Mutating a nanobody against a DUF4288 domain protein

The target was a DUF4288 domain-containing protein from a Hyphomicrobiaceae bacterium: MFSWLRRRDEQIYPKDEMGEALYRFCSNPGKLPAEVAVWYDVYFDAEADADAVAKVLEQRRIDVMRDHDEEPNEGYGPWNIDFELPVRARHIDLKMSHDQIGRLVADYRGKIATCDISKWDGDEDE

The starting nanobody, numbered sequentially along its chain, was: EVQLVESGGGLVQAGGSLRLSCVASGIDLNSWQLAWYRQPPGNERDWVATILLDGTYYADSVKGRFTVSRDNAKNTLYLQMNSLEPEDTATYYCWDGLDNIWGQGTLVTVSS

This is the structural model for those sequences.
Amino acid sequence: MFSWLRRRDEQIYPKDEMGEALYRFCSNPGKLPAEVAVWYDVYFDAEADADAVAKVLEQRRIDVMRDHDEEPNEGYGPWNIDFELPVRARHIDLKMSHDQIGRLVADYRGKIATCDISKWDGDEDE
Amino acid sequence: EVQLVESGGGLVQAGGSLRLSCVASGIDLNSWQLAWYRQPPGNERDWVATILLDGTYYADSVKGRFTVSRDNAKNTLYLQMNSLEPEDTATYYCWDGLDNIWGQGTLVTVSS
């Protein structure tokens, strides 16, 4: 069909990790919700580092799940945390939050295994 | 019950300064994400500044002139606005990103 009809708006969906994730979540800007859930799955070599990151997040009222993965993928340590963050469904907000989480995780020698966007359940109050 | 209340807006001459406050009640403002937005007359709400964990971020149009800060003991978010220009005229809103709560807004008018 017409290639110009299939062009995505790169101002709304820049060609970076968060822009691609937002586009995969919802390619129609008119259908973007107010917020999305950004799900993080993070691994550490040391339990103390995983716990330190979890405590920083919990101090800011984020619920964090802790786990021990006995068979982690190559390159990942066995200590896992996962959490989700409500973020405005706009690229600038996604980029800022991803960068800040990336710095926090790196400061404690962790590695982000997965960063996925899904519906934010906290917006069900309609 | 849960409210964010902005204050400190008003009329100011270009080049002047204002400090906005956003006081929270019914919630602890120690949220992972707090922000200021503004809505110029007849325009959409634009992002101004954000605190994420302990990091601060600014829109290009205000960087170097505005400073966002948080005082957890007073349950208050601040926006210090310096070197104000007429294009800074807008209603300013504070926002708690964790709870998705907005304040009612405070009007800032910058005149030449």

All structures and binding outcomes here were computed, and none was measured.

The first variant, with tyrosine in place of the binder's Leu52 and glutamine in place of Asp54, was predicted to leave it far less able to bind. These CDR2 residues had packed against the target's helical Met96, Ser97 and Gln100 and formed a salt bridge with its Arg60, respectively. No reliable complex emerged, perhaps because glutamine lacks the charge for that bridge.

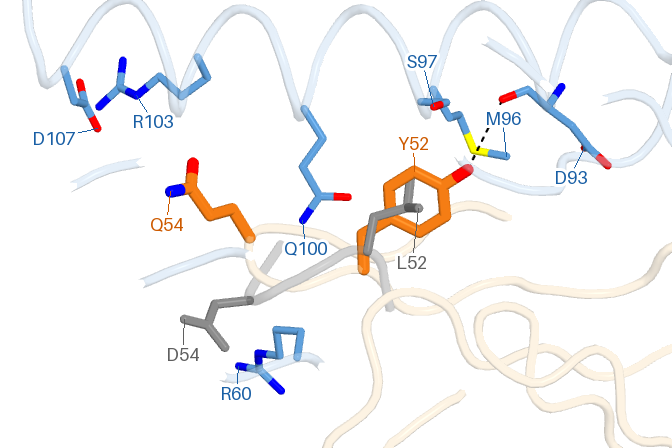
Tyr52 and Gln54 near target Arg60, Met96 and Gln100, with old side chains gray, new ones orange and target residues blue. Here and below, any dashes link polar atoms that lie close in one sampled model; the discussion ignores those that don't recur across predictions.

Aspartate in place of Leu52, with serine in place of Gly97 in CDR3, gave a variant expected to engage the target far less strongly than the current lead, still the starting design. Its placement was uncertain. Burying a charge against the target's Met96 would probably be costly, though serine may also have contributed.

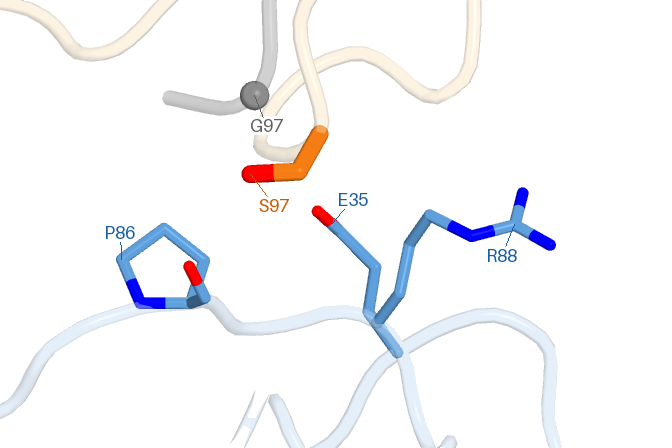
Ser97 near target Glu35, Pro86 and Arg88, laid onto the earlier pose.

Relative to the current lead, phenylalanine in place of Asn30 in CDR1 and proline in place of Leu53 made the predicted interaction far weaker. Asn30 had hydrogen-bonded to the target's Gln59 backbone and Arg60, while Leu53 rested on Arg60 and Gln100. Phenylalanine cannot supply those bonds and proline constrains a loop, but no dependable model showed which mattered.

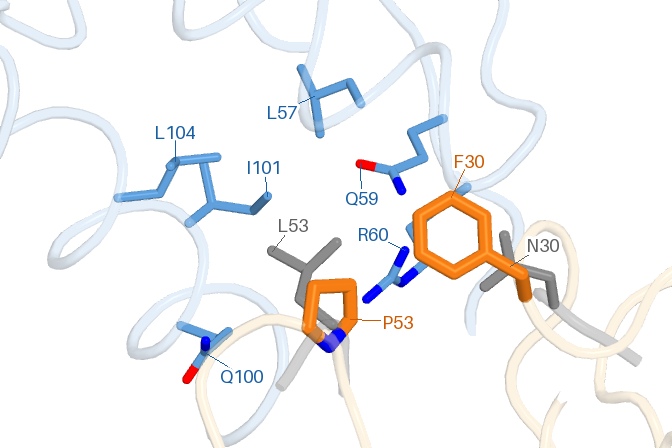
Phe30 and Pro53 near target Gln59, Arg60 and Gln100, laid onto the earlier pose.

Asparagine in place of Leu53 and valine in place of Asp54 were predicted to leave the binder far less able to bind. The variant found no convincing position, plausibly because it gave up both nonpolar packing and the charge facing the target's Arg60.

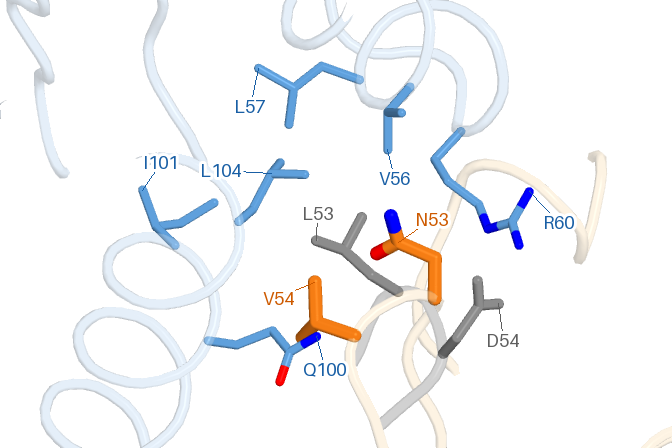
Asn53 and Val54 near target Arg60 and Gln100, laid onto the earlier pose.

With phenylalanine in place of Leu52 and lysine in place of Leu98, the binder was modelled as engaging the target more strongly, and this variant became the current lead. The ring kept leucine's contacts and reached the target's strand residue Leu85, while the binder's Gly55 backbone gained a hydrogen bond to target Gln100. In CDR3, Lys98 lost contact with target Pro86 and brought a like charge near Arg61. Fuller packing at 52 therefore seemed the likelier benefit, though it was not tested alone.

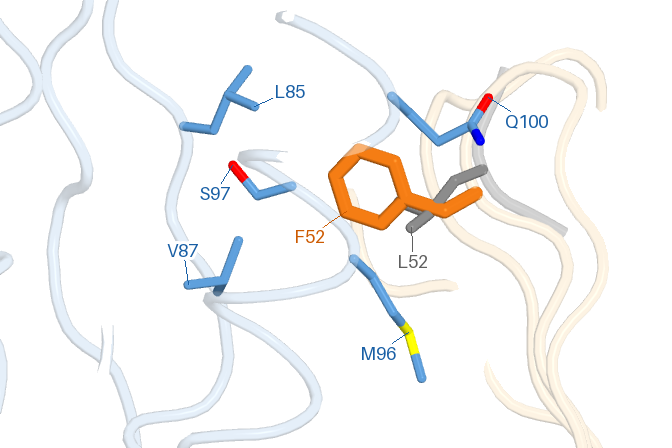
Phe52 among target Leu85, Val87, Met96, Ser97 and Gln100.

Relative to that lead, threonine in place of Asp28 and tryptophan in place of Phe52 made the predicted interaction stronger, and both were carried forward. Position 28, in CDR1, only grazed the target's Arg61 before and after. The larger ring at 52 added target Ile101, possibly filling the nonpolar patch better. The binder's Asn30 traded its bond to Arg60 for packing on Arg61.

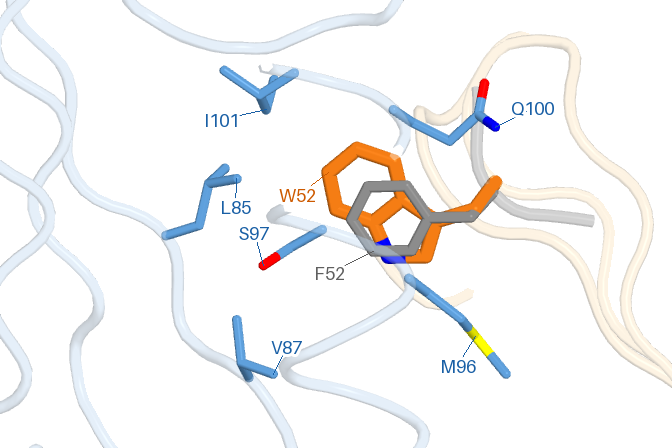
Trp52 among target Leu85, Met96, Gln100 and Ile101.

The variant with threonine in place of Gly55 and glutamate in place of Asp96 was expected to be far less able to bind. It yielded no trustworthy structure. Asp96, in CDR3, had hardly touched the target's Arg61, whereas Gly55 bonded to its Gln100 through a backbone shape that a side chain might disfavor.

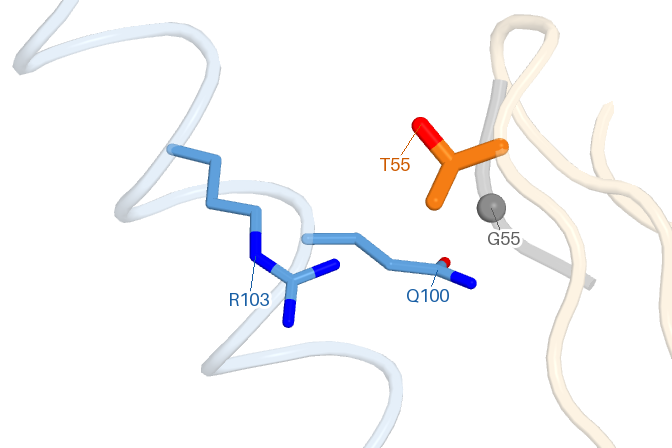
Thr55 near target Gln100 and Arg103.

Tyrosine in place of Thr50 and glutamine in place of Gly55 gave a binder predicted to engage far less strongly than the current lead. Its docking was unresolved. Thr50 had sat against the target's Met96, where a ring might not fit, and the CDR2 glycine was again gone.

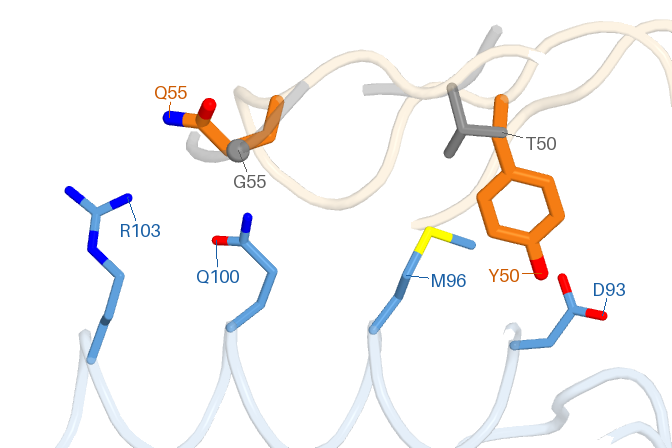
Tyr50 and Gln55 near target Asp93, Met96, Gln100 and Arg103.

Against the current lead, tyrosine in place of Asn30 and phenylalanine in place of Tyr57 made the computed interaction far weaker, with no settled arrangement. Tyr57 had packed on the target's Met96 and Gln100 and hydrogen-bonded to the latter. Either losing its hydroxyl or adding bulk at 30 could have been responsible.

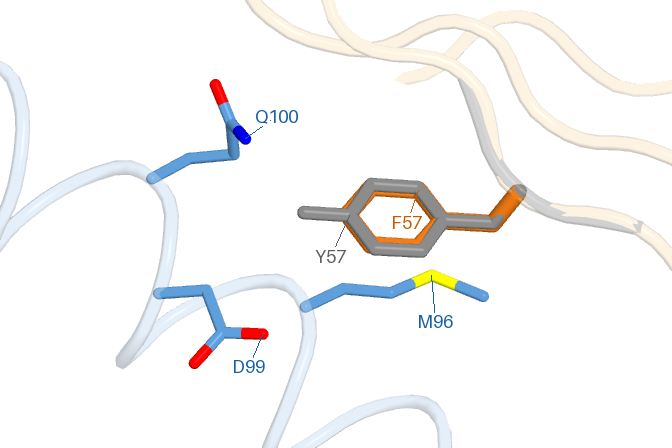
Phe57 near target Met96, Asp99 and Gln100, laid onto the earlier pose.

Leucine in place of Ile27 and alanine in place of the binder's Asp99 were predicted to leave it less able to bind. Position 27 stayed at the fringe, but alanine removed a CDR3 salt bridge to the target's loop residue Arg61. That loss may have outweighed a new backbone bond from binder Leu53 to target Arg60.

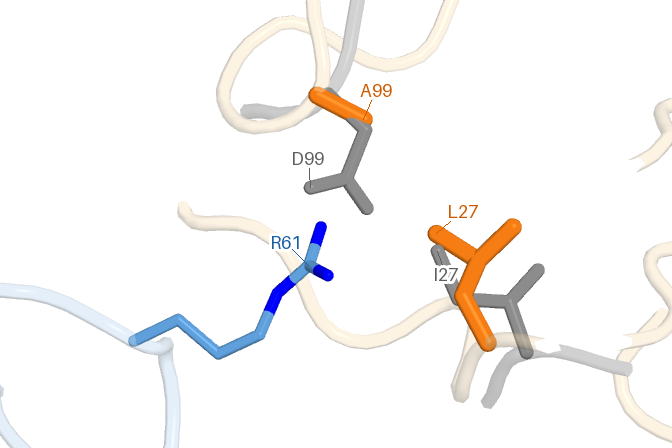
Ala99 and Leu27 near target Arg61.

The variant with isoleucine in place of Trp52 and histidine in place of Lys98 engaged less strongly than the current lead in the predictions. His98 gained a bond to the target's Arg61 backbone and packing on Pro86. Isoleucine, however, reached neither Leu85 nor Ile101 on the target, suggesting it was too small for the patch.

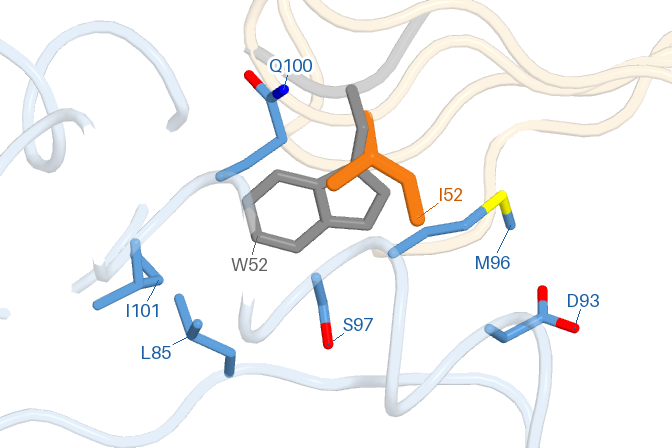
Ile52 near target Leu85, Met96, Gln100 and Ile101.

Relative to the current lead, asparagine in place of Gly97 and leucine in place of Lys98 made the modelled interaction far weaker. Asn97 bonded to the target's Pro86 backbone, and Leu98 packed on Pro86 as well as Arg61. Meanwhile the binder's Trp32 shifted, gaining other packing but losing Pro86 and its backbone bond to Arg60. A side chain at 97 may have disturbed the fit, though the contacts did not clearly explain so large a drop.

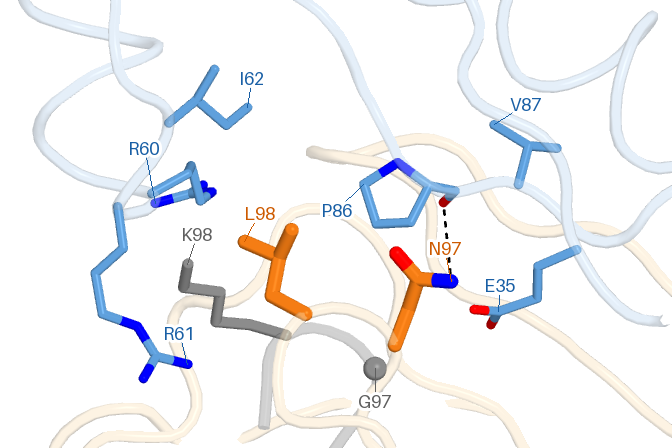
Leu98 and Asn97 near target Glu35, Arg61 and Pro86.

Leucine in place of Ile27, paired with glutamine in place of Asp96, was expected to leave the binder far less able to bind. No credible complex formed. Both original residues had merely brushed the target's Arg61, so their contacts offered no explanation.

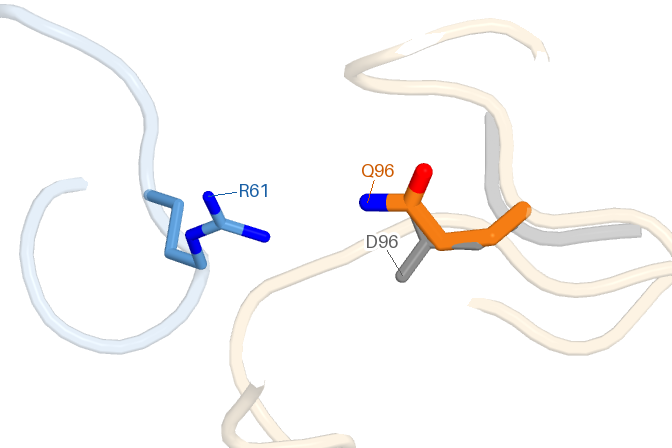
Gln96 near target Arg61, laid onto the earlier pose.

With valine in place of Ile27 and arginine in place of Leu53, the binder was predicted to engage far less strongly than the current lead. The model could not place it reliably. Arginine would put a positive charge where leucine had lain against the target's Arg60, a likely mismatch.

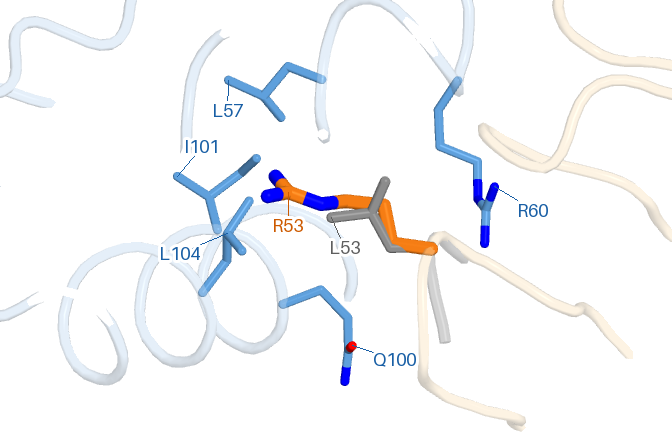
Arg53 near target Arg60, Gln100 and Ile101, laid onto the earlier pose.

Compared with the current lead, leucine in place of Ser31 and alanine in place of Gly55 made the predicted interaction far weaker and the pose doubtful. Ser31 had only skimmed the target's Arg60 and Arg61. Leucine may have crowded them, or even a methyl at 55 may have upset the backbone facing target Gln100.

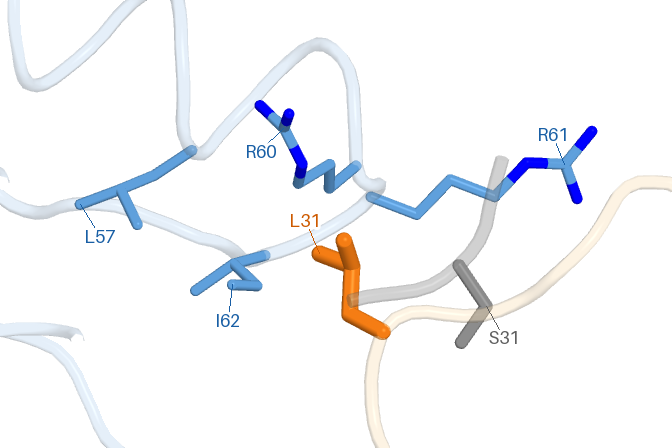
Leu31 near target Leu57, Arg60, Arg61 and Ile62.

The variant with leucine in place of Gln33 and arginine in place of Gly55 was computed to be far less able to bind, again without a reliable structure. Gln33, in CDR1, had scarcely met the target's Asp93. Every replacement of Gly55 had now accompanied a large drop, which implicated that position, although each came with a second mutation.

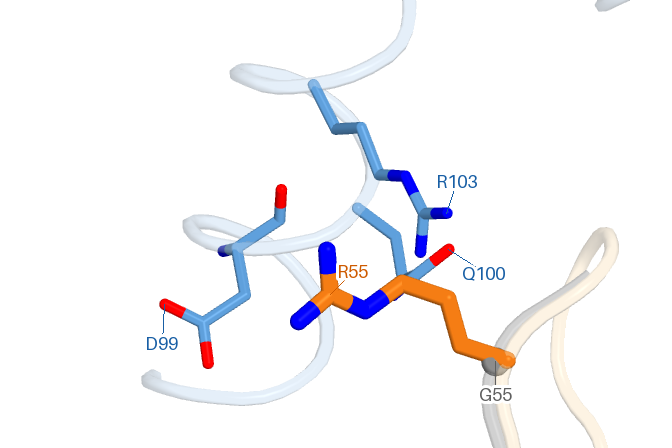
Arg55 near target Asp99, Gln100 and Arg103, laid onto the earlier pose.

Tyrosine in place of Gln33 and phenylalanine in place of Trp52 gave a variant predicted to engage more strongly, making it the current lead. Tyr33 packed on the target's Val87 and hydrogen-bonded to its Asp93 and Arg88 backbone. Phe52 exchanged target Ile101 for Val87, while the binder's Leu53 picked up Ile101. The backbone bond to target Arg60 passed from Trp32 to Ser31, and Asn30 lost its contacts. Tyrosine's reach from strand to helix plausibly helped, but the two rings may have worked together.

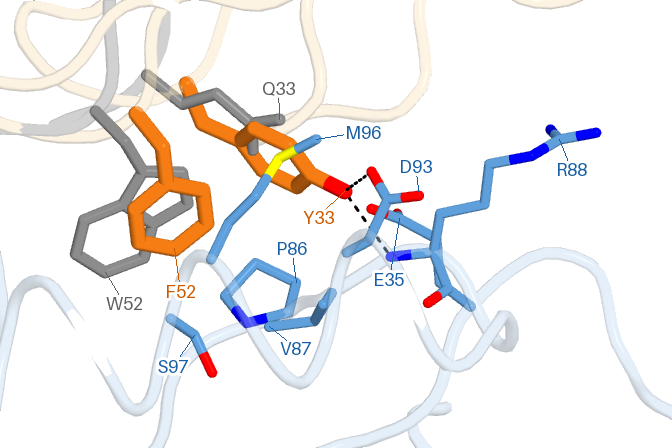
Phe52 and Tyr33 near target Val87, Arg88, Asp93 and Met96.

Relative to this lead, tyrosine in place of Phe52 and glutamate in place of Gly97 made the predicted interaction weaker. Tyr52 kept the packing and added bonds to the target's Ser97 and Pro86 backbone. Glu97, however, sat against the target's Glu35, and the binder's Ser31, Tyr37 and Trp95 each lost a contact. Repulsion between the glutamates may have outweighed the new bonds.

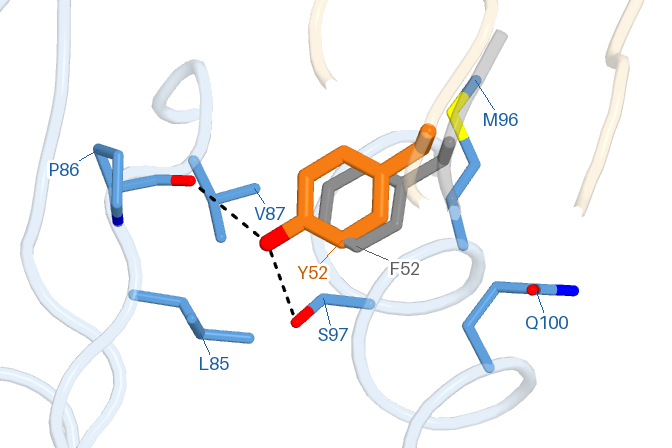
Tyr52 near target Leu85, Pro86, Met96 and Ser97.

The best design overall carried Thr28, Tyr33, Phe52 and Lys98. It was predicted to bind far better than the start, with a confidently modelled interface: EVQLVESGGGLVQAGGSLRLSCVASGITLNSWYLAWYRQPPGNERDWVATIFLDGTYYADSVKGRFTVSRDNAKNTLYLQMNSLEPEDTATYYCWDGKDNIWGQGTLVTVSS

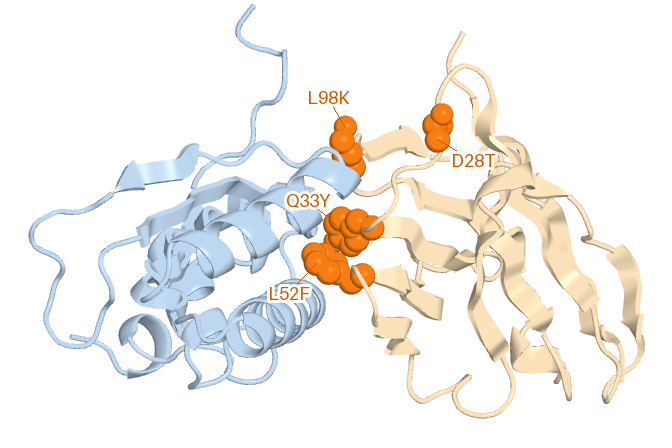
The final complex, with the target pale blue, the binder pale orange and side chains that differ from the start as orange spheres.

The predictions favored a binder that covered the nonpolar surface between the target's Leu85–Val87 strand and its Met96 helix. That meant phenylalanine or tryptophan at binder position 52, phenylalanine when paired with a Tyr33 reaching target Arg88 and Asp93. Around this core, the binder's Trp32 packed on target Arg60, Ile62, Leu85 and Pro86, its Trp47 and Thr50 on Met96, and its Tyr37 and Trp95 on Arg88. They also favored keeping nonpolar Leu53 and acidic Asp54 beside target Arg60, and Gly55 and Tyr57 facing target Gln100. The binder's Asp96 and Asp99 seemed worth retaining too.

Because mutations came in pairs, the cautions remained inferences: avoid side chains at binder positions 55 and 97, bulky rings at 30, smaller or charged residues at 52, and like charges beside the target's Arg60 or Glu35. Extra hydrogen bonds alone did not ensure better predicted binding.